# Stepwise editing of a nanobody against PqqD

The target was coenzyme PQQ synthesis protein D (PqqD) from Pseudonocardiaceae: MILRLHPEVSTVDTEEAMVLVDQRSGRSWQLNRTGAVLLRTMLAGHSTEEVANQLSHWCAVPRDQAVADVDELINRLRVAGLLTRA

The starting binder was a 123-residue nanobody: QVQLQESGGGLVQAGGSLRLTCALSERTASSYVVGWFRQPPGKEREFVASLSWRGDETHYTDSVKGRFTISRDNAENTLYLQMNSLKTEDTAVYYCAAGPPFGWGFEEDYDYWGQGTQVTVSS

This is the structural model for those sequences.
């Protein structure tokens, strides 16, 4: 599945985080460094499996936990209305 | 389901120190972001500090930087908040919280919450 942000959502990188700004509402969301790397990797077209493997390595957690964490990131972005359905 | 239990609150004079403890019930905290929030009297609950469980990525609200330190003990599945140089403005109910490893500063980032522990700083 290819992940895409809604066209009116922009991203701003900072030293400690990534900020997503929803231009429709003016609301912002923050991802920590781990979340920012994972989101960038998914937006670049990598599969959720590839992203989960990266998280498993980076966080030193079991792969099935990493898969669940990636799925949760996607779900949170979707519920917040920040993704398109393609 | 993760349950969180705060302890270590109490009454302390301004300039003093306290250490808050948060025990987490499940080992799944190894991938969670954990944090502390506080609710001062008559105000909305506000972010204090967070820690990425995978490492030492920490964030603090500006008013506590240099005075408060968040830390953890993975072996005991425990989160700490060391509060030094306390001010009367730090008086609040302090809550620990846990959520997926991607956020840090908003209540919406956290799925699980403790019941809170009272910290009172007297002048």
């Amino acid at each position: 599945m290819i992940l895409r942000l809604h066209p009116e959502v922009s991203t701003v990188d900072t030293e400690e985080a990534m900020v997503l700004v929803d231009q429709r509402s003016g609301r912002s969301w923050q991802l920590n460094r781990t979340g920012a790397v994972l989101l960038r990797t998914m937006l670049a077209g990598h599969s959720t499996e590839e992203v989960a493997n990266q998280l498993s390595h980076w966080c030193a957690v079991p792969r099935d936990q990493a898969v669940a964490d990636v799925d949760e990131l996607i779900n949170r972005l979707r519920v917040a209305g920040l993704l398109t359905r393609a | 389901q993760v349950q969180l239990q705060e302890s270590g609150g109490g009454l302390v004079q301004a300039g003093g120190s306290l250490r808050l403890t948060c025990a987490l019930s499940e080992r799944t905290a190894s991938s969670y972001v954990v944090g502390w929030f506080r609710q001062p009297p008559g105000k909305e609950r506000e972010f204090v500090a967070s820690l990425s469980w995978r490492g030492d990525e920490t964030h603090y609200t500006d008013s506590v930087k240099g005075r408060f330190t968040i830390s953890r003990d993975n072996a005991e599945n425990t989160l700490y908040l060391q509060m030094n140089s306390l001010k009367t403005e730090d008086t609040a109910v302090y809550y620990c919280a846990a959520g997926p490893p991607f956020g840090w500063g908003f209540e919406e980032d956290y799925d699980y919450w403790g019941q809170g522990t009272q910290v009172t700083v007297s002048s």

The site considered here comprised a target strand (Arg27 to Leu31), the adjoining Asn32, nearby Glu16 and Ala17, and helical surfaces bearing Thr34, Leu38, Leu55, Asp69, Glu72, Leu73 and Arg76. Nanobody numbering was sequential, and CDR1 to CDR3 denote its binding loops.

Every structure and binding outcome below was predicted by computation, and none was measured. Each step edited the working design, meaning the best so far. Initially this was the starting nanobody, which could not be placed reliably on the target.

## 1. A29L/F106E

With A29L/F106E, the binder was predicted to bind worse. The edits enlarged a CDR1 side chain and exchanged a CDR3 aromatic ring for an acid. Neither version docked reliably, so no contact explained the decline, and the edits were dropped.

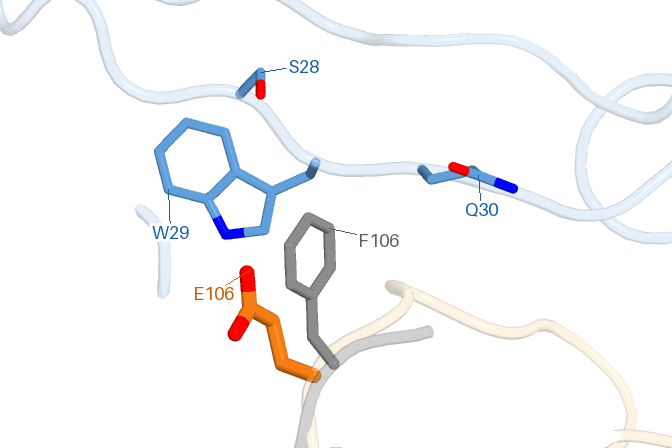
F106E near target Ser28, Trp29 and Gln30, with the old side chain gray, the new one orange and target residues blue, as in all close-ups. In every panel, a dashed line is a polar contact in that particular model; a bond that most other predictions lack is treated as absent in the text.

## 2. F106S

In the model, F106S rendered the binder about as sticky toward the target as before. Placement remained uncertain. The CDR3 ring apparently contributed little at this stage, and the working design stood.

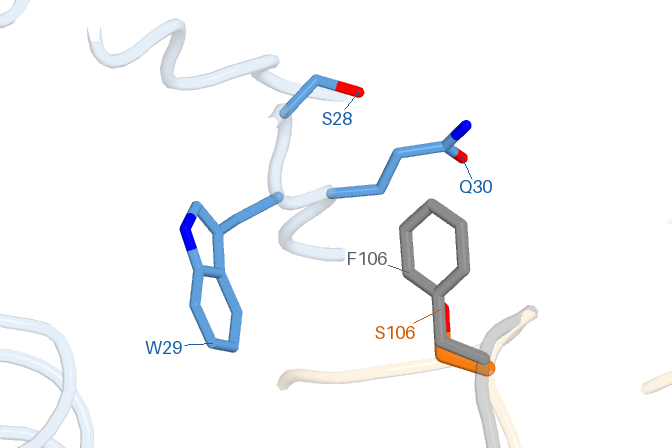
F106S near target Ser28, Trp29 and Gln30.

## 3. F102N/G103P/F106W

Per the model, F102N/G103P/F106W probably impaired recognition. It removed one CDR3 ring, enlarged another and stiffened the backbone with proline. Without a dependable pose these effects could not be separated, and none was kept.

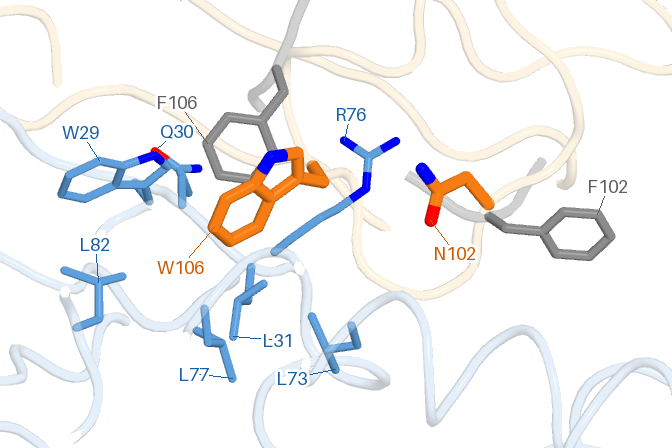
F102N and F106W near target Trp29, Leu31, Leu73 and Arg76, with the old binder overlaid on the new pose.

## 4. S30L/S31N/E57L

Variant S30L/S31N/E57L was predicted to lower affinity. Leucines replaced polar residues in CDR1 and CDR2, but the added hydrophobic surface produced no settled interface. The variant was discarded.

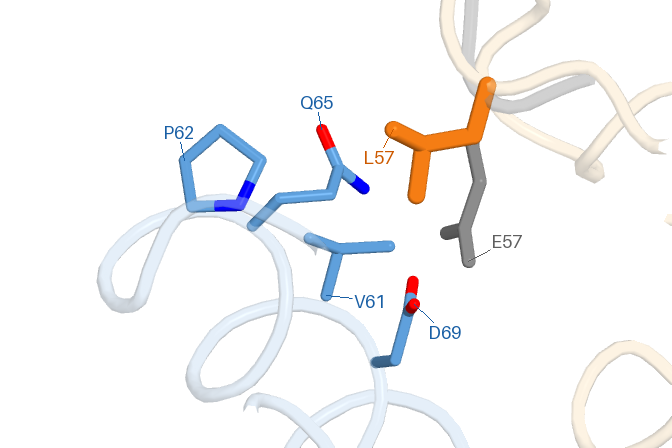
E57L near target Val61, Pro62, Gln65 and Asp69, with the old binder overlaid on the new pose.

## 5. P100A/F102S/G103H

As for P100A/F102S/G103H, modelled binding ended up worse. CDR3 lost a constraining proline, an aromatic ring and a flexible glycine together. Docking stayed unresolved, leaving the cause unknown and the working design unchanged.

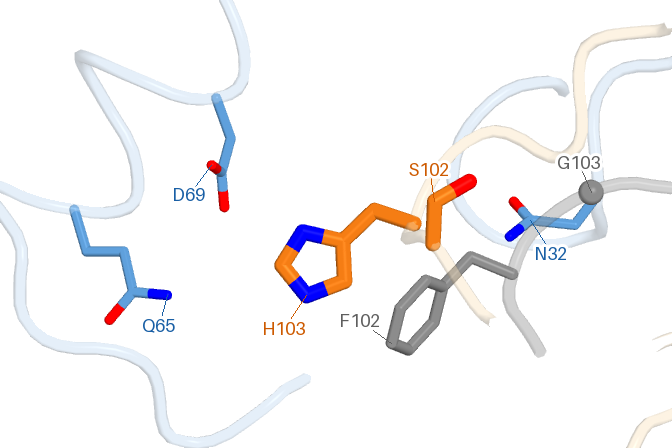
F102S and G103H near target Asn32, Gln65 and Asp69, with the old binder overlaid on the new pose.

## 6. E57H/P101S/W104L

E57H/P101S/W104L made the binder less sticky in the prediction. CDR2 lost a negative charge, while CDR3 gave up a proline and a large aromatic side chain. No trustworthy contacts were available to explain the result, and the edits were abandoned.

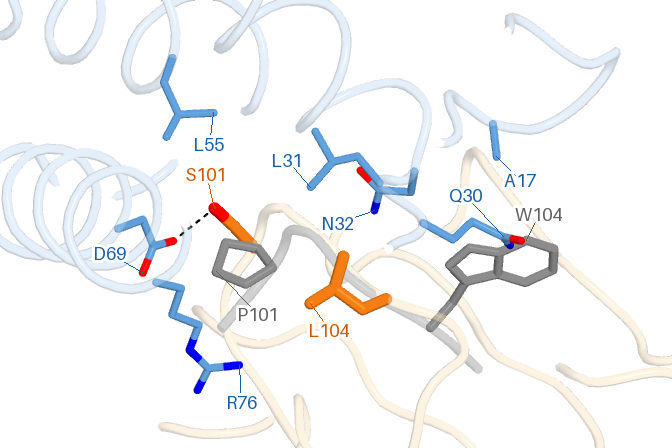
W104L and P101S near target Ala17, Gln30, Asn32, Asp69 and Arg76.

## 7. F102L

According to the model, F102L probably weakened recognition and was not retained. Although placement was still unreliable, this single edit suggested that hydrophobicity alone was insufficient at CDR3 position 102, where the ring's size or flatness might matter.

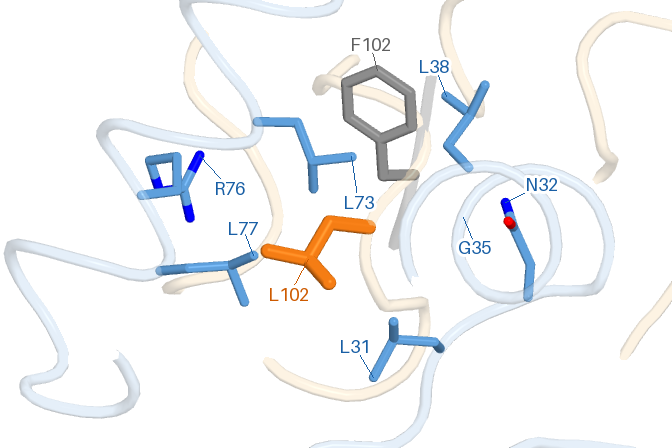
F102L near target Leu31, Gly35, Leu38 and Leu73.

## 8. R54K/E108Y

Variant R54K/E108Y was predicted to roughly preserve affinity. It kept a long, positive side chain in CDR2 and replaced a CDR3 acid with an aromatic residue. The binder still found no definite position, and the working design stood.

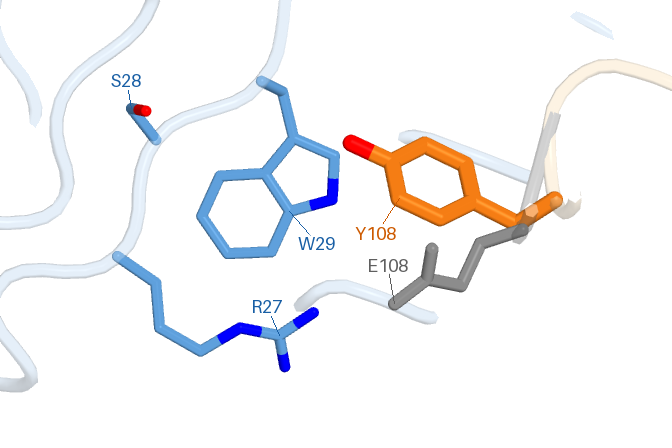
E108Y near target Arg27, Ser28 and Trp29.

## 9. R54S

With R54S, the binder was predicted to bind far better, and this became the working design. A credible pose emerged, although CDR2 Ser54 itself made no lasting target contact. The likely benefit was therefore removal of an obstacle: arginine's bulk or charge may have hindered docking. This reading also fitted the absence of a gain in the lysine variant.

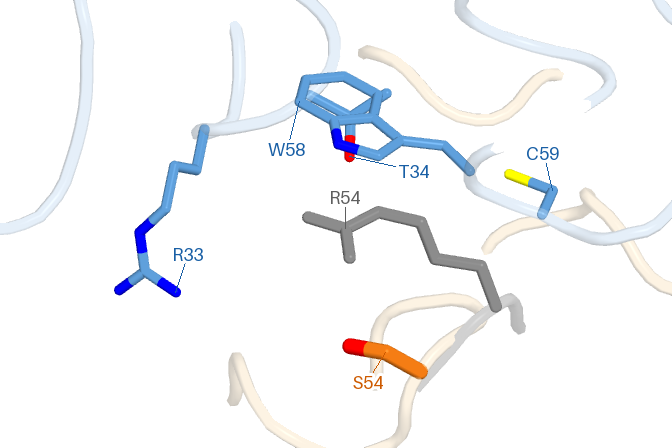
R54S near target Arg33, Thr34, Trp58 and Cys59.

## 10. S30R/G103L/W104Y

In the model, S30R/G103L/W104Y rendered the binder much stickier, and all three edits were carried forward. In CDR1, Ser30 had only grazed target Cys59 to Val61, whereas Arg30 formed a salt bridge with target Glu72. In CDR3, Gly103 had offered a backbone hydrogen bond to target Asn32, while Leu103 supplied a hydrophobic side chain against target Trp29 and Leu31. Tyr104 kept the tryptophan's contacts with target Ala17, Gln30 and Asn32, added Leu31, and hydrogen-bonded to Gln30, including backbone to backbone.

The pose also shifted. Binder Trp53 left target Thr34, Trp58 and Cys59, binder Glu57 gained hydrogen bonds to Thr34, and the backbone of binder Ala29 bonded to target Gln65. No single edit could be credited.

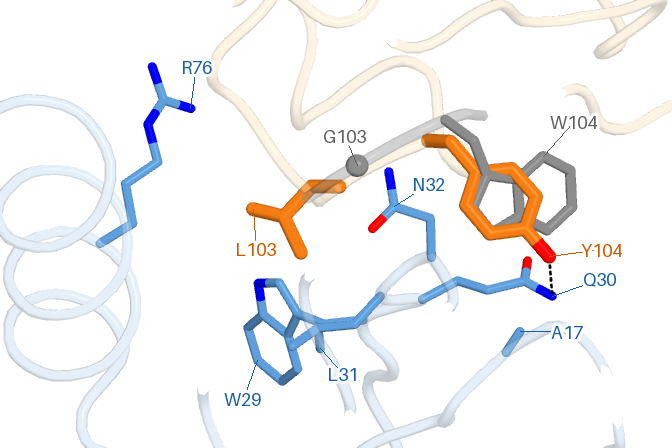
W104Y and G103L near target Ala17, Trp29, Gln30, Leu31, Asn32 and Arg76.

## 11. V34M/G55S

Per the model, V34M/G55S probably enhanced recognition, and both edits were adopted. Neither valine nor methionine at CDR1 position 34 engaged the target steadily. CDR2 Ser55 brushed target Thr34 and Cys59, which glycine had not, while binder Ala29 lost its bond to target Gln65. These contacts did not explain the gain, which may have reflected loop shape.

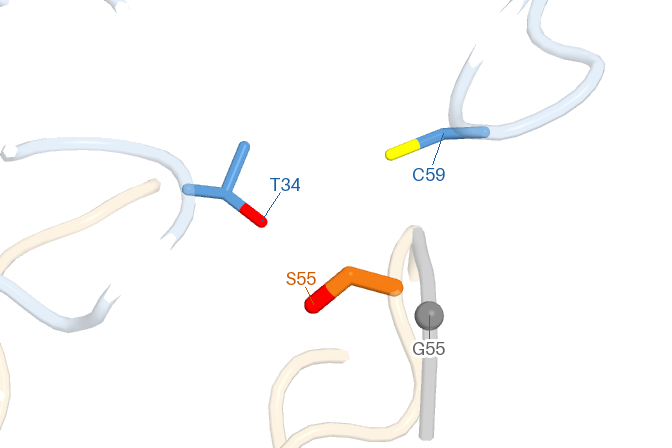
G55S near target Thr34 and Cys59.

## 12. P100G/L103G/F106N

Variant P100G/L103G/F106N was predicted to lower affinity sharply and was rejected. In CDR3, Pro100 had rested against target Glu72 and Arg76, Leu103 against target Trp29 and Leu31, and Phe106 along target Ser28 to Gln30. Afterwards the binder could no longer be placed. Two new glycines plausibly loosened the loop while removing its packing surfaces.

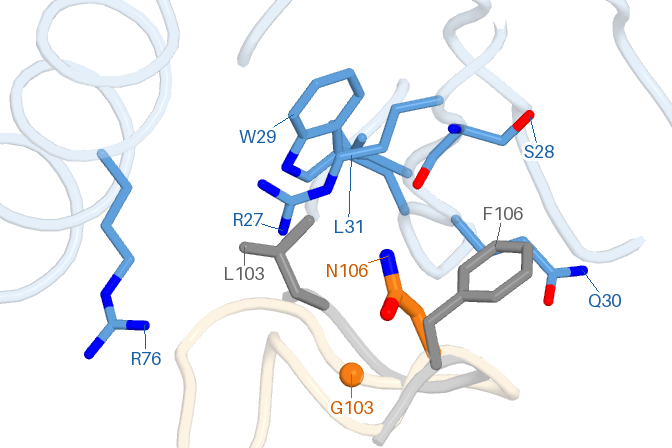
F106N and L103G near target Ser28 to Leu31 and Arg76, with the variant overlaid on the earlier pose.

## 13. S55A/F102L/Y104D

As for S55A/F102L/Y104D, predicted binding ended up far worse, and the variant was discarded. Reliable docking was lost. Binder Ser55 had been peripheral, but Phe102 had nestled among target Thr34, Gly35, Leu38, Leu55, Asp69 and Leu73, with its backbone bonded to Asn32. Leucine may have underfilled this largely hydrophobic pocket, consistent with step 7. Aspartate was also unlikely to reproduce the broad packing of binder Tyr104 along the target strand.

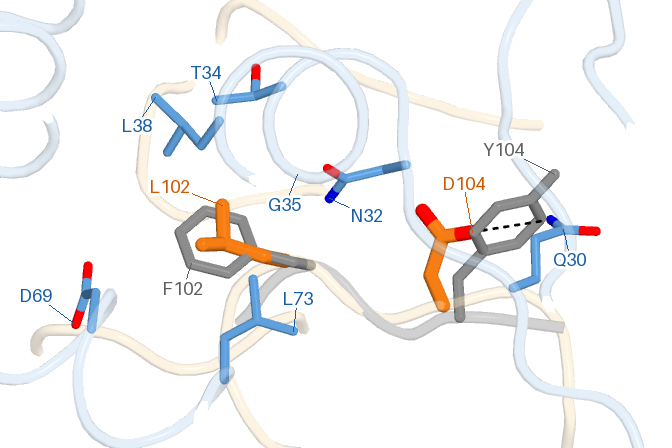
F102L and Y104D near target Gln30, Asn32, Gly35, Leu38 and Leu73.

## 14. A29T/F106N/Y110E

A29T/F106N/Y110E made the modelled binder stickier and became the working design. CDR3 Asn106 exchanged phenylalanine's packing for a hydrogen bond to the backbone of target Ser28, a suitable role for an amide beside a strand. Binder Thr29, like alanine, only skimmed target Gln65, and position 110 had no persistent contact before or after.

Elsewhere, binder Pro101 gained packing on target Glu72, binder Leu103 reached target Arg76, and binder Tyr104 added a backbone hydrogen bond to target Gln30. The salt bridge from binder Asp109 to target Arg27 disappeared. Since F106N was accommodated here, the failure in step 12 more likely came from the glycines.

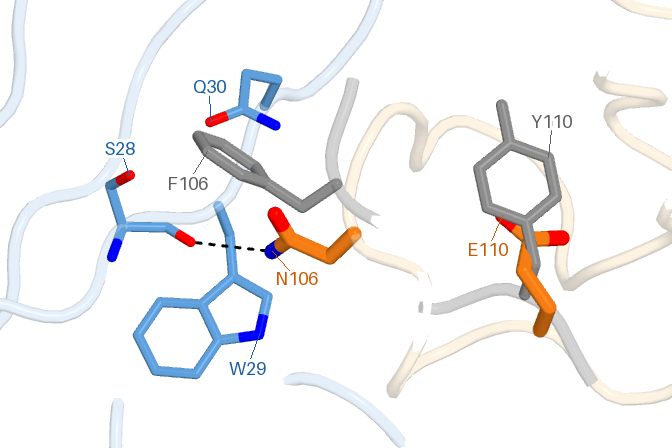
F106N and Y110E, with target Ser28, Trp29 and Gln30.

## 15. T29A

Per the model, T29A probably left recognition intact, so Thr29 stayed. The reversion removed a marginal CDR1 contact with target Gln65, and binder Pro100 stopped packing on target Glu72. The preceding gain therefore seemed to come from F106N, Y110E or both.

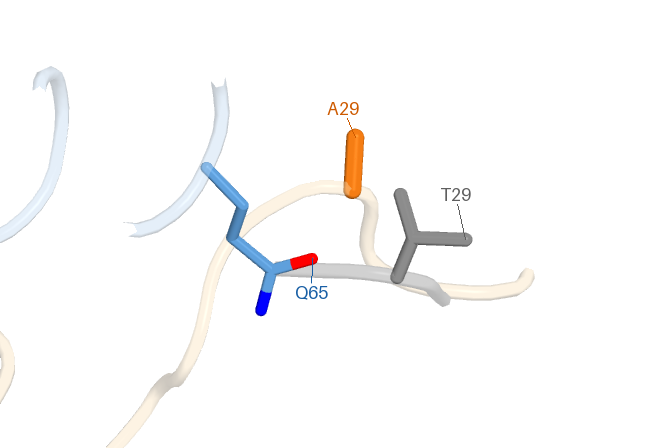
T29A near target Gln65.

## 16. T29A/S55F/L103G

Variant T29A/S55F/L103G was predicted to reduce affinity greatly and was dropped. Binder Gly103 merely grazed target Gln30 and Leu31, where leucine had packed on Trp29, Leu31 and Arg76. Bulky binder Phe55 traded light contacts with target Asn32, Thr34 and Cys59 for one with Trp58. Binder His59 also lost its bond to target Glu16, and binder Phe102 its contact with target Leu55. Because T29A alone was neutral, suspicion fell on the other two edits.

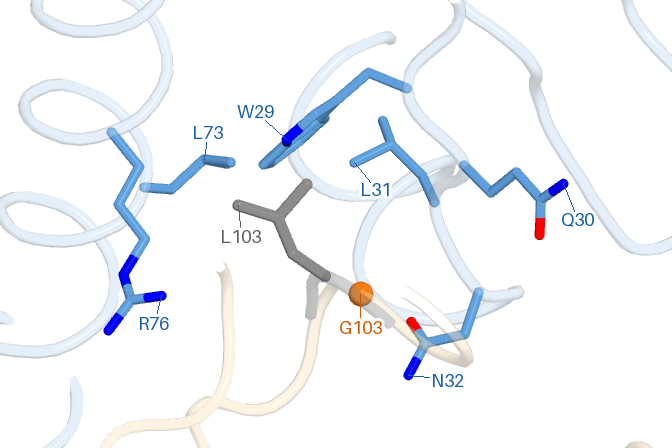
L103G near target Trp29, Gln30, Leu31 and Arg76.

## 17. S52N/T58L/N106E

With S52N/T58L/N106E, the binder was expected to bind far worse, and nothing was kept. CDR2 positions 52 and 58 lost their faint contacts with target Asn32 and Glu16, respectively. Binder Glu106 no longer bonded to the backbone of target Ser28, perhaps because a carboxylate cannot donate a hydrogen bond. Two other gains from step 14, at binder Pro101 and Tyr104, also vanished, despite new packing of binder Arg30 on target Gln65.

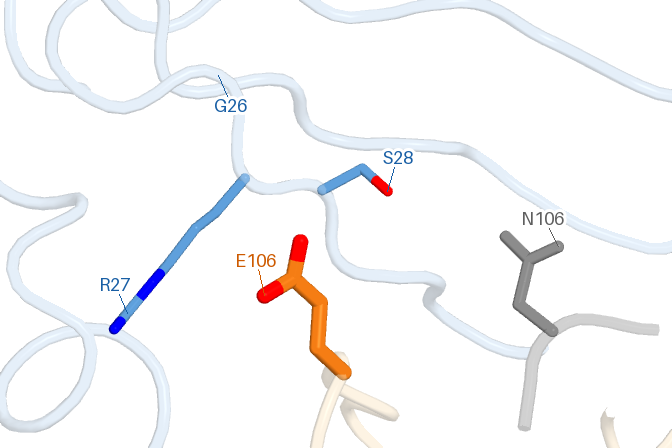
N106E near target Gly26, Arg27 and Ser28, with the old binder overlaid on the new pose.

## 18. T29L/S52Y/L103R

In the model, T29L/S52Y/L103R rendered the binder much less sticky, and it was rejected. No reliable pose survived. Arginine put a positive charge where binder Leu103 had met target Trp29, Leu31 and the likewise positive Arg76. The larger residues at binder positions 29 and 52 might also have crowded target Gln65 and Asn32, so the cause remained ambiguous.

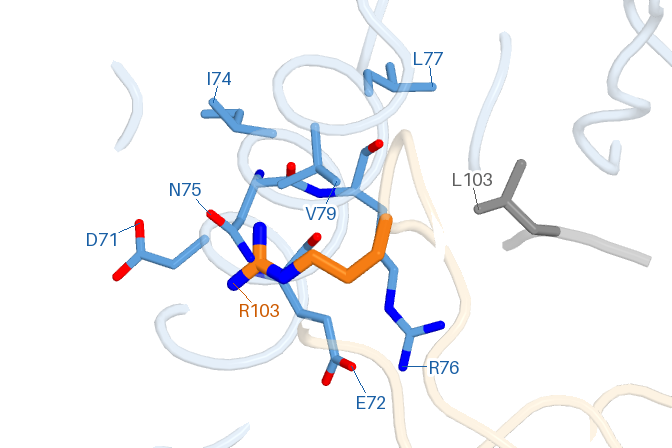
L103R near target Glu72, Asn75, Arg76 and Leu77, with the variant overlaid on the earlier pose.

## What the predictions favored

The best design came from step 14 and carried A29T/S30R/V34M/R54S/G55S/G103L/W104Y/F106N/Y110E. It had a confidently modelled interface and far better predicted binding than the start.

Its sequence was: QVQLQESGGGLVQAGGSLRLTCALSERTTRSYVMGWFRQPPGKEREFVASLSWSSDETHYTDSVKGRFTISRDNAENTLYLQMNSLKTEDTAVYYCAAGPPFLYGNEEDEDYWGQGTQVTVSS

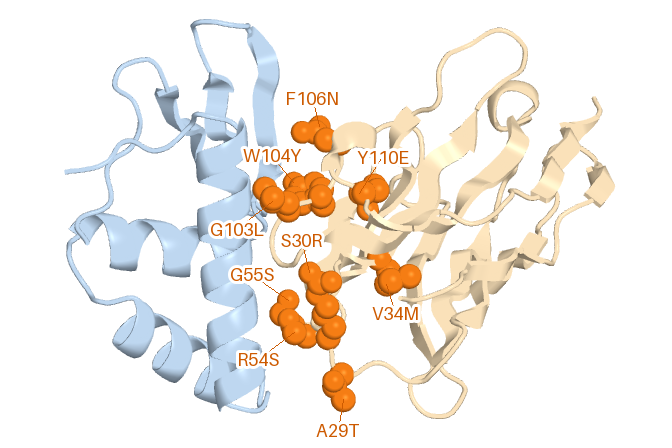
The final complex, with the target pale blue, the binder pale orange and side chains differing from the start as orange spheres.

CDR3 carried most of the interface. The predictions favored phenylalanine at binder position 102 for the pocket lined by target Leu38, Leu55 and Leu73, and hydrophobic Leu103 against target Trp29 and Leu31. Along the target strand, they favored aromatic Tyr104 at Gln30 and a neutral hydrogen-bonding residue, Asn106, at Ser28. Binder Pro100 and Pro101 packed on the helix bearing target Asp69, Glu72 and Arg76.

Polar contacts surrounded this core. Binder Ser31 bonded to target Asp69, binder Glu57 to target Arg33 and Thr34, and binder His59 to target Glu16. Binder Asp109 bonded to target Arg76 through its backbone, while binder Asp111 formed a salt bridge with that arginine, despite lying near the like-charged target Glu72.

The clearest things to avoid were arginine at binder position 54, where small serine was favored, and leucine at 102. On the weaker evidence of combined edits, the predictions also disfavored glycine at 100, glycine or arginine at 103, acids at 104 and 106, and bulky residues at 52 and 55.